# Fitting a helical minibinder to an archaeal GTP-binding protein

The site on this archaeal GTP-binding protein posed a problem of mixed chemistry. Aromatic and aliphatic side chains offered a surface to bury, but around them lay lysines, arginines, carboxylates and exposed backbone. Covering nonpolar groups generally favors association, whereas taking water away from polar groups carries a cost unless they find new partners.

The target sequence: MIEPRRLKTKICLVGEHAVGKTSLIRRYVLDEFDDRYIVTLGAKVSKKEMDITTPDGVPVHMDMTIWDIMGSKGFRELLREAYFHGAQGILAACDLTRYETLEDLDSWVESVFRTVGEIPVVFAVNKCDLKDQGTFGEEQIKLAVEGFDSAWYLTSAKTGENVEALFRALASIIARSTLGK

The starting minibinder, 74 residues long: NEEEIIEILEKMKKLSEGLVELLRFIYRHWKKVQNSGGDDAEHYKFVIGDLILWAKIIIEELFRLRSRYNELVQ

Co-folded model of the target and the binder:
């Protein structure tokens, strides 16, 4: 039997404040690892181990380090490049109930790409449990992410809808990109 | 001018506070490396690497601000 390839990877969550980035991480990690906040810098790191199979059928054991970067204005601008340094994937999150957070995704992703180059991105349209308060639909989502050729998911940190699918999709793409070199 | 000097001093104060917090976080993770085995120790080392880079950048900015301060006050 083939031993799984072992990968250590860094991902970053990006998106406007209060879109639920921290809640998505907590839902996925389920308090599995006790990393502390760096309160003044506005950063939190979490860890998740998973077993995945690349789209090409290669088994992988992945140690995913998940950075939630909220950053105060002064530190975020100073540390922008360092925050994203070594990142191998991005989860870009917006809030279904606030249309402007969808519009902001382009800017967030382009900022990362300017820093570390084009890396895998997956989009989370969070708070789908509040669909009655939604401010946009699938047509707007598809238009907003069209230029990135990337998957998107309607997620809810409250109900868990698509949270695991979101993280696993990004992990699979990262593993293929890393091993296909 | 006086407004720029005040801004520099405030920024240096905030960066210094952040640096102290960051160095304490690095120290705590380093202790966890010593008290952990296998994959947990490797996780802490991985995190420490990023934090050291952040500390370097903050220190460099503190030097830049000090140099600018010295220019303004002669």
């Amino acid at each position: 039997m083939i031993e799984p390839r072992r990968l250590k990877t860094k991902i970053c969550l990006v998106g406007e404040h209060a879109v639920g980035k921290t809640s998505l991480i907590r839902r996925y990690v389920l308090d599995e690892f006790d990393d502390r906040y760096i309160v003044t810098l506005g950063a939190k790191v979490s860890k998740k181990e998973m077993d995945i199979t690349t789209p090409d059928g290669v088994p992988v054991h992945m140690d995913m380090t998940i950075w939630d970067i909220m950053g105060s204005k002064g530190f975020r601008e100073l540390l922008r490049e360092a925050y994203f340094h070594g990142a191998q994937g991005i989860l870009a999150a917006c809030d279904l109930t606030r249309y402007e957070t969808l519009e902001d995704l382009d800017s967030w992703v382009e900022s990362v790409f300017r820093t570390v180059g084009e890396i895998p991105v997956v989009f989370a349209v969070n708070k789908c449990d509040l669909k009655d308060q939604g401010t946009f639909g699938e047509e707007q989502i598809k238009l907003a992410v069209e230029g990135f050729d990337s998957a998107w998911y309607l997620t809810s940190a409250k109900t868990g809808e698509n949270v695991e699918a979101l993280f696993r999709a990004l992990a699979s793409i990262i593993a293929r990109s890393t091993l296909g070199k | 001018n006086e407004e720029e000097i005040i801004e520099i001093l405030e920024k240096m104060k905030k960066l210094s506070e952040g640096l102290v917090e960051l160095l304490r976080f690095i120290y705590r993770h380093w202790k966890k490396v010593q008290n952990s085995g296998g994959d947990d120790a490797e996780h802490y080392k991985f995190v420490i690497g990023d934090l050291i880079l952040w500390a370097k950048i903050i220190i460099e900015e503190l030097f830049r601000l000090r140099s600018r301060y010295n220019e303004l006050v002669q």

All structures and binding outcomes described here were computed, and none was measured.

The starting binder met the target with two helices. On helix 1, K14 and L15 lay against target F75, L22 against target L41, and F25 against target R36 and I38, while E21 hydrogen-bonded to target V39 and T40. On helix 2, W54 nestled among target L41, A43, W67, L79, A82 and Y83, and D39, D40 and D50 formed salt bridges with target R6, K47 and K10, respectively.

Each candidate was made from, and compared with, the best design so far, called the incumbent. Every change refers to a binder residue.

## 1. E21M, F25Q and F46Q

The E21M, F25Q and F46Q changes hurt predicted binding badly. Binder E21 had bonded to the backbone of target V39 and T40, F25 had leaned on target R36 and I38, and F46 had covered target strand residues T9, K10 and T65.

The candidate could not be placed reliably on the target. Losing a carboxylate and two aromatic rings plausibly cost both hydrogen bonding and burial, though the effects could not be separated. The starting design remained the incumbent.

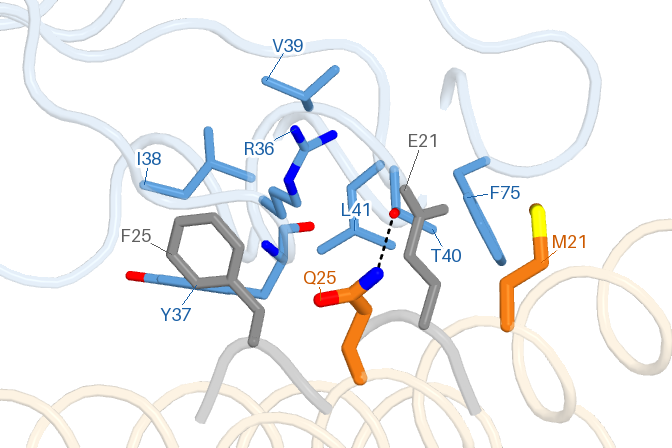
E21M and F25Q near target R36 to L41 and F75, with old side chains in gray, new ones in orange and target residues in blue. In every panel, a dashed line is a polar contact in that particular model; the text follows the consensus of the predictions, so the two can differ.

## 2. E21G

Let's talk about E21G. It hurt modelled binding and was dropped. Glycine removed the helix 1 side chain that had rested along target I38, V39 and T40, and no dependable complex emerged. The lost contacts may have mattered in this setting, as may glycine's tendency to loosen a helix.

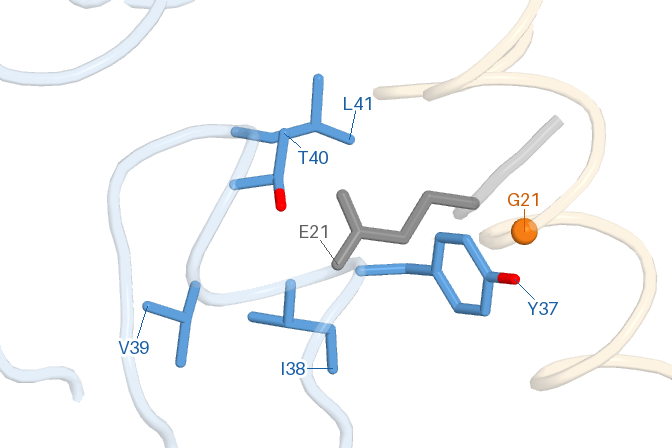
E21G beside target Y37, I38, V39, T40 and L41.

## 3. E21Q, Y44W and F46R

For predicted binding, the combination of E21Q, Y44W and F46R was harmful. Glutamine kept roughly the shape of binder E21 without its charge, and tryptophan enlarged a helix 2 residue that had only grazed target F33. Arginine put a positive charge where binder F46 had met target K10. Repulsion there was conceivable, but the new geometry was too uncertain to tell. The incumbent stood.

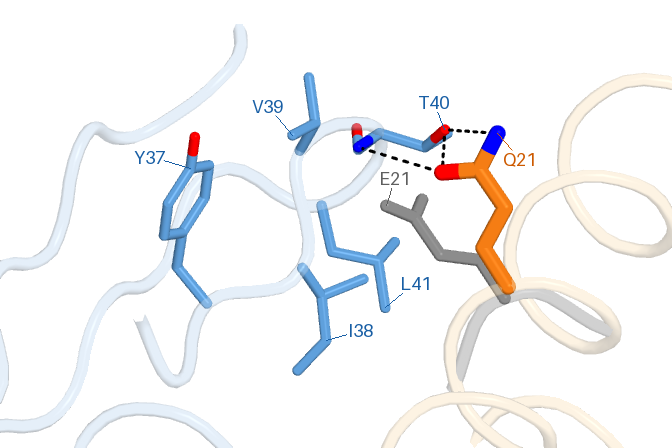
E21Q alongside the target stretch from Y37 to L41.

## 4. L22F, R28A and V47Y

The L22F, R28A and V47Y changes greatly weakened computed binding. Binder L22 had touched target L41, V47 had sat against target V45 and W67, and R28 had lacked a consistent partner. Two aliphatic contact residues thus became bulky rings. Crowding was a reasonable guess, although no trustworthy pose was available to check it. None of the changes was kept.

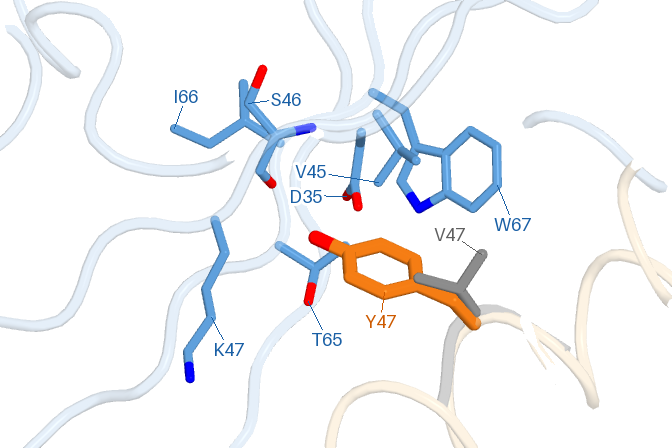
V47Y, laid onto the incumbent's pose, near target V45, K47, T65 and W67.

## 5. V47R

Consider V47R on its own. It severely hurt predicted binding and left the binder without a well-defined placement. The helix 2 valine had fitted against target V45 and W67, a nonpolar patch where a long, charged side chain would probably be hard to accommodate. Together with the earlier tyrosine, this suggested a preference for something compact. Valine stayed.

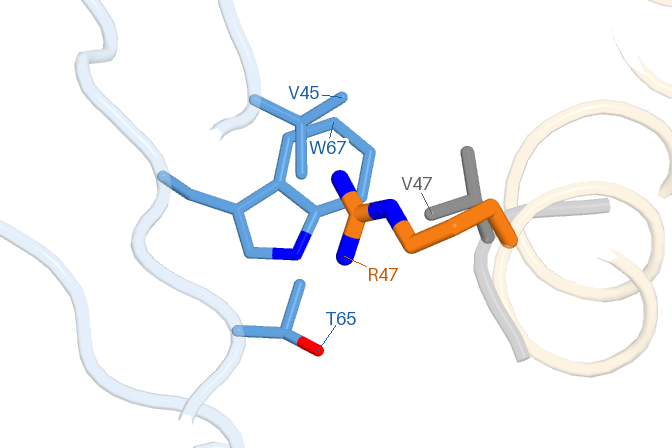
V47R, superimposed on the incumbent's pose, with target V45, T65 and W67.

## 6. E21N, L51V and E61F

For modelled binding, E21N, L51V and E61F together were very harmful. Asparagine shortened the side chain that had reached target V39 and T40, valine shortened the one against target W67, and phenylalanine replaced a glutamate beside target L78. Lost reach may have contributed, but without a credible complex no single change could be blamed. The starting design continued as incumbent.

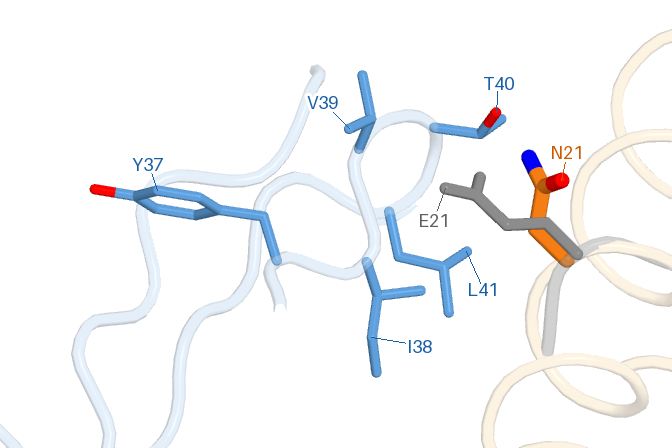
E21N, laid onto the incumbent's pose, beside target Y37 to L41.

## 7. K14L, E21I and F46Y

The K14L, E21I and F46Y changes sharply reduced predicted binding and were discarded. Binder K14 had rested on target F75. Isoleucine could not reproduce the side-chain hydrogen bonds of binder E21, and tyrosine added a hydroxyl to the ring over target T9, K10 and T65. The candidate's position was unresolved, so the cause remained open.

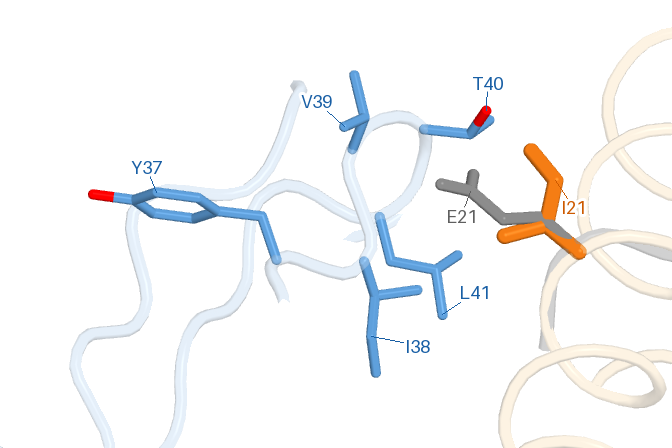
E21I, superimposed on the incumbent's pose, next to target Y37 to L41.

## 8. I57V

Let's talk about I57V. It helped predicted binding. On helix 2, isoleucine had contacted target L78, L79 and A82, and valine kept the leucines while releasing A82. Elsewhere, binder F25 reached target V45, and binder D50 gained packing against target K10 and a hydrogen bond to target W67.

Trimming one carbon may have let the binder settle more comfortably, which shows why it pays to look beyond the changed residue. The I57V design became the incumbent.

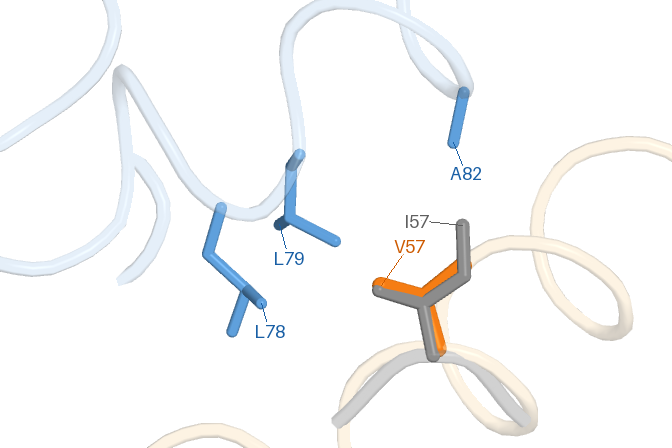
I57V with target L78, L79 and A82.

## 9. E21A

For computed binding, E21A was harmful. Alanine gave up the hydrogen bonds to target V39 and T40 and touched target Y37 instead.

The effects spread. Binder F25 exchanged target V45 for Y37, binder V47 exchanged target W67 for F33, and binder L51 picked up target I38, while binder D50 lost its packing against target K10. The new contacts apparently did not repay the losses, and the change was not kept.

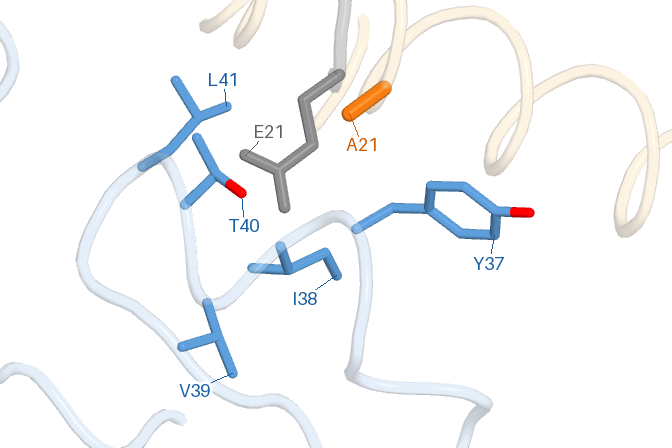
E21A near target Y37, I38, V39, T40 and L41.

## 10. E21H

The E21H change hurt predicted binding greatly. A rigid imidazole replaced the flexible glutamate along target I38, V39 and T40, and no reliable arrangement was found. Histidine perhaps could neither reproduce the old hydrogen bonds nor fit the space. The incumbent was unchanged.

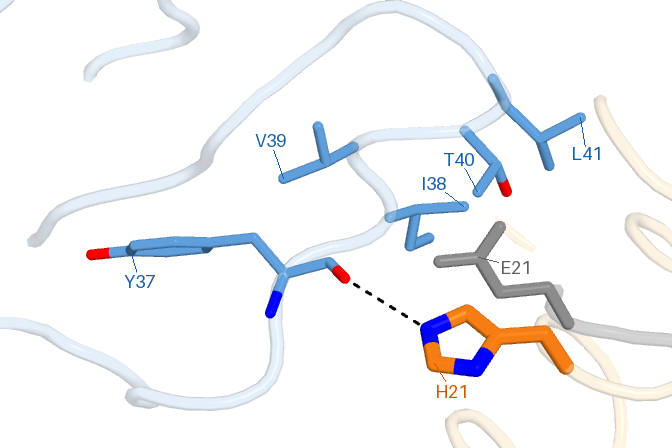
E21H beside the target segment from Y37 to L41.

## 11. L15Y, L53M and E61M

Take L15Y, L53M and E61M together. They made modelled binding far worse and were set aside. Binder L15 had met target F75, L53 had met target A82 and H85, and E61 had met target L78. All the replacements could in principle pack against such partners, and with no convincing model of the new complex, the contacts did not explain the result.

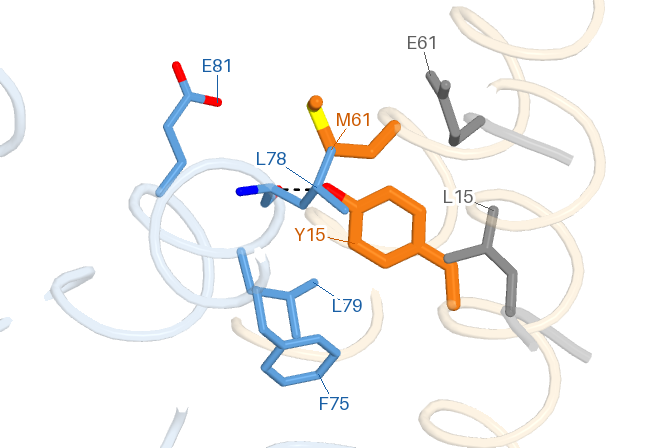
L15Y and E61M with target F75, L78, L79 and E81.

## 12. L15Y, E21G and H29L

For predicted binding, the combination of L15Y, E21G and H29L was beneficial. All three lay on helix 1. Binder Y15 kept target F75 and extended to L78. Binder L29 settled against target F33, whereas histidine had only brushed target D34.

Binder G21 lost the glutamate's hydrogen bonds and scarcely reached target Y37, but binder R24 and F25 now packed against that ring, and F25 also gained target F33. Binder D50 lost its hydrogen bond to target W67.

Helix 1 seemed to have traded polar contacts for packing on aromatic residues. Context evidently mattered, since E21G alone had hurt the starting design and L15Y had belonged to a losing set. H29L was never tested alone, so the credit belonged to the group. All three joined I57V in the new incumbent.

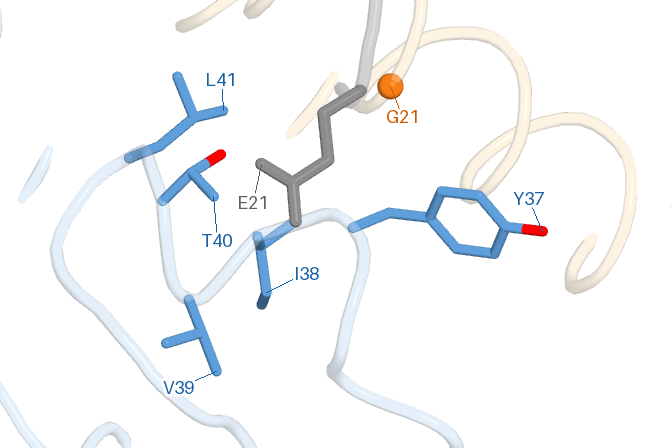
E21G with target Y37 and its neighbors I38 to L41.

## 13. R28A, L29N and E61G

The R28A, L29N and E61G changes hurt computed binding. By now, binder R28 formed a salt bridge with target D34 and lay against Y37, despite the nearby positive charge of target R36. Alanine barely reached target D34 and Y37. Binder N29 swapped packing on target F33 for a hydrogen bond to the D34 backbone, and binder G61 almost lost target L78.

Binder E42 gained a salt bridge to target K8, H43 shifted from target T65 to D63, and I58 reached target L78. These gains apparently fell short of the losses, and the incumbent held.

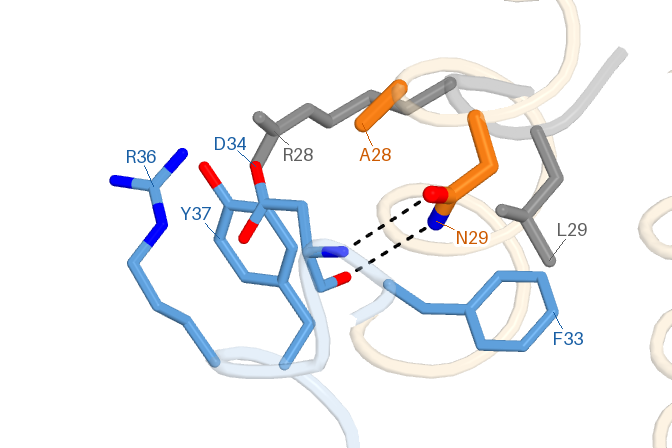
R28A and L29N near target F33, D34, R36 and Y37.

## 14. K14R, G18P and D50L

Let's talk about K14R, G18P and D50L. They hurt predicted binding severely. Binder K14 had contacted target G74 and F75, but arginine only skimmed F75. Proline pressed against target L41 and F75, which glycine had hardly touched. Binder L50 still lay against target K10 and W67, without the salt bridge to K10.

On helix 1, R24 lost target Y37, F25 lost target V45, and R28 lost its salt bridge to target D34. Proline lacks a backbone amide hydrogen and may have distorted this helix, though its effect was not isolated. Nothing was carried forward.

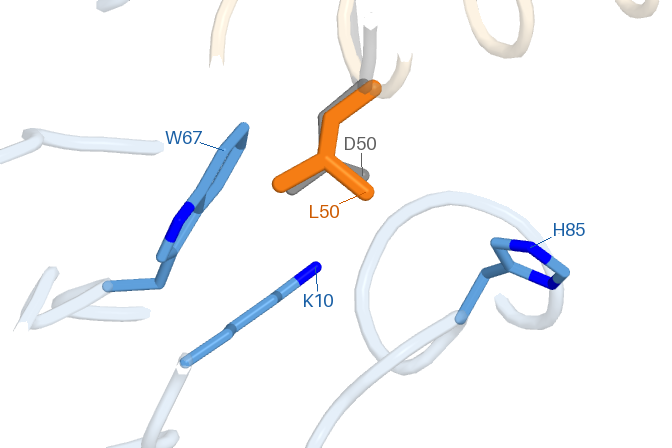
D50L with target K10, W67 and H85.

## 15. K14N, H43L and D50F

For modelled binding, K14N, H43L and D50F together were beneficial. Binder N14 retained target F75 but released G74. Binder L43 gave up histidine's hydrogen bond to target T65, kept the packing on K47 and T65, and added target K8 and D63. Binder F50 lost the salt bridge to target K10, yet still covered K10 and W67 and extended to target H85 and G86.

Binder D39 and V47 gained packing on target R6 and T65, respectively, while F25 lost target V45 and D40 lost its salt bridge to target K47. Lysines have long hydrocarbon stems, so broader nonpolar coverage may have outweighed the lost polar bonds. The three changes were kept as a set.

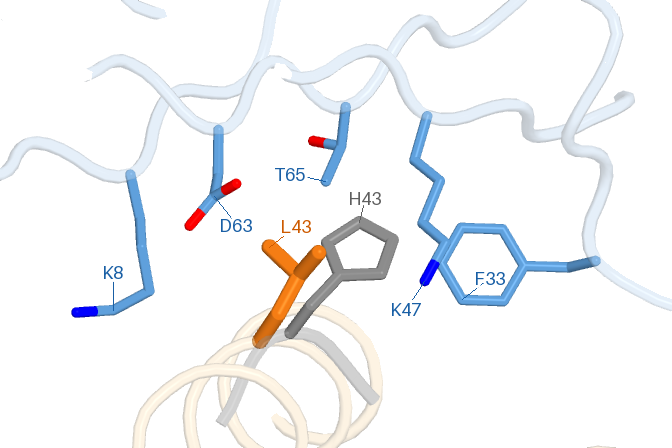
H43L among target K8, F33, K47, D63 and T65.

## What the target wants from a binder

Candidate 15 was the best overall, carrying K14N, L15Y, E21G, H29L, H43L, D50F and I57V. Its predicted binding was far better than that of the start, and its interface was modelled with confidence.

The final sequence: NEEEIIEILEKMKNYSEGLVGLLRFIYRLWKKVQNSGGDDAELYKFVIGFLILWAKVIIEELFRLRSRYNELVQ

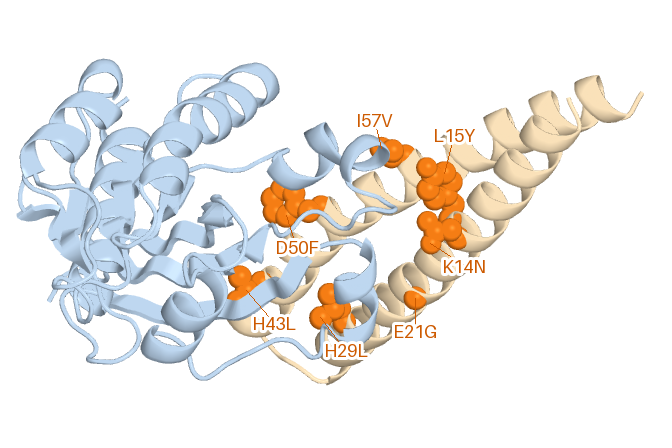
The whole final complex, with the target in pale blue, the binder in pale orange and side chains that differ from the start as orange spheres.

The predictions favored a largely nonpolar face on binder helix 2. At its center was W54, never varied, which sat in the target's hydrophobic cluster and hydrogen-bonded to the backbone of target A82. Around it, the preferred design had phenylalanines at 46 and 50, leucines at 43, 51 and 53, and compact valines at 47 and 57. Among these, only the valines were supported by single changes.

On helix 1, the favored combination put aromatic Y15 against target F75 and L78, aliphatic L22 against target L41, and F25 and L29 against target F33, with R24, F25 and R28 around target Y37. Salt bridges persisted from binder R28 to target D34 and from binder D39 to target R6. At binder position 21, glutamate beat every lone replacement tried, and glycine succeeded only alongside Y15 and L29.

The predictions argued against a long, charged side chain at binder position 47. More tentatively, because the changes came in groups, they disfavored bulky rings at 22 and 47, polar replacements for F25 and F46, proline within helix 1, and stripping back R28 and E61.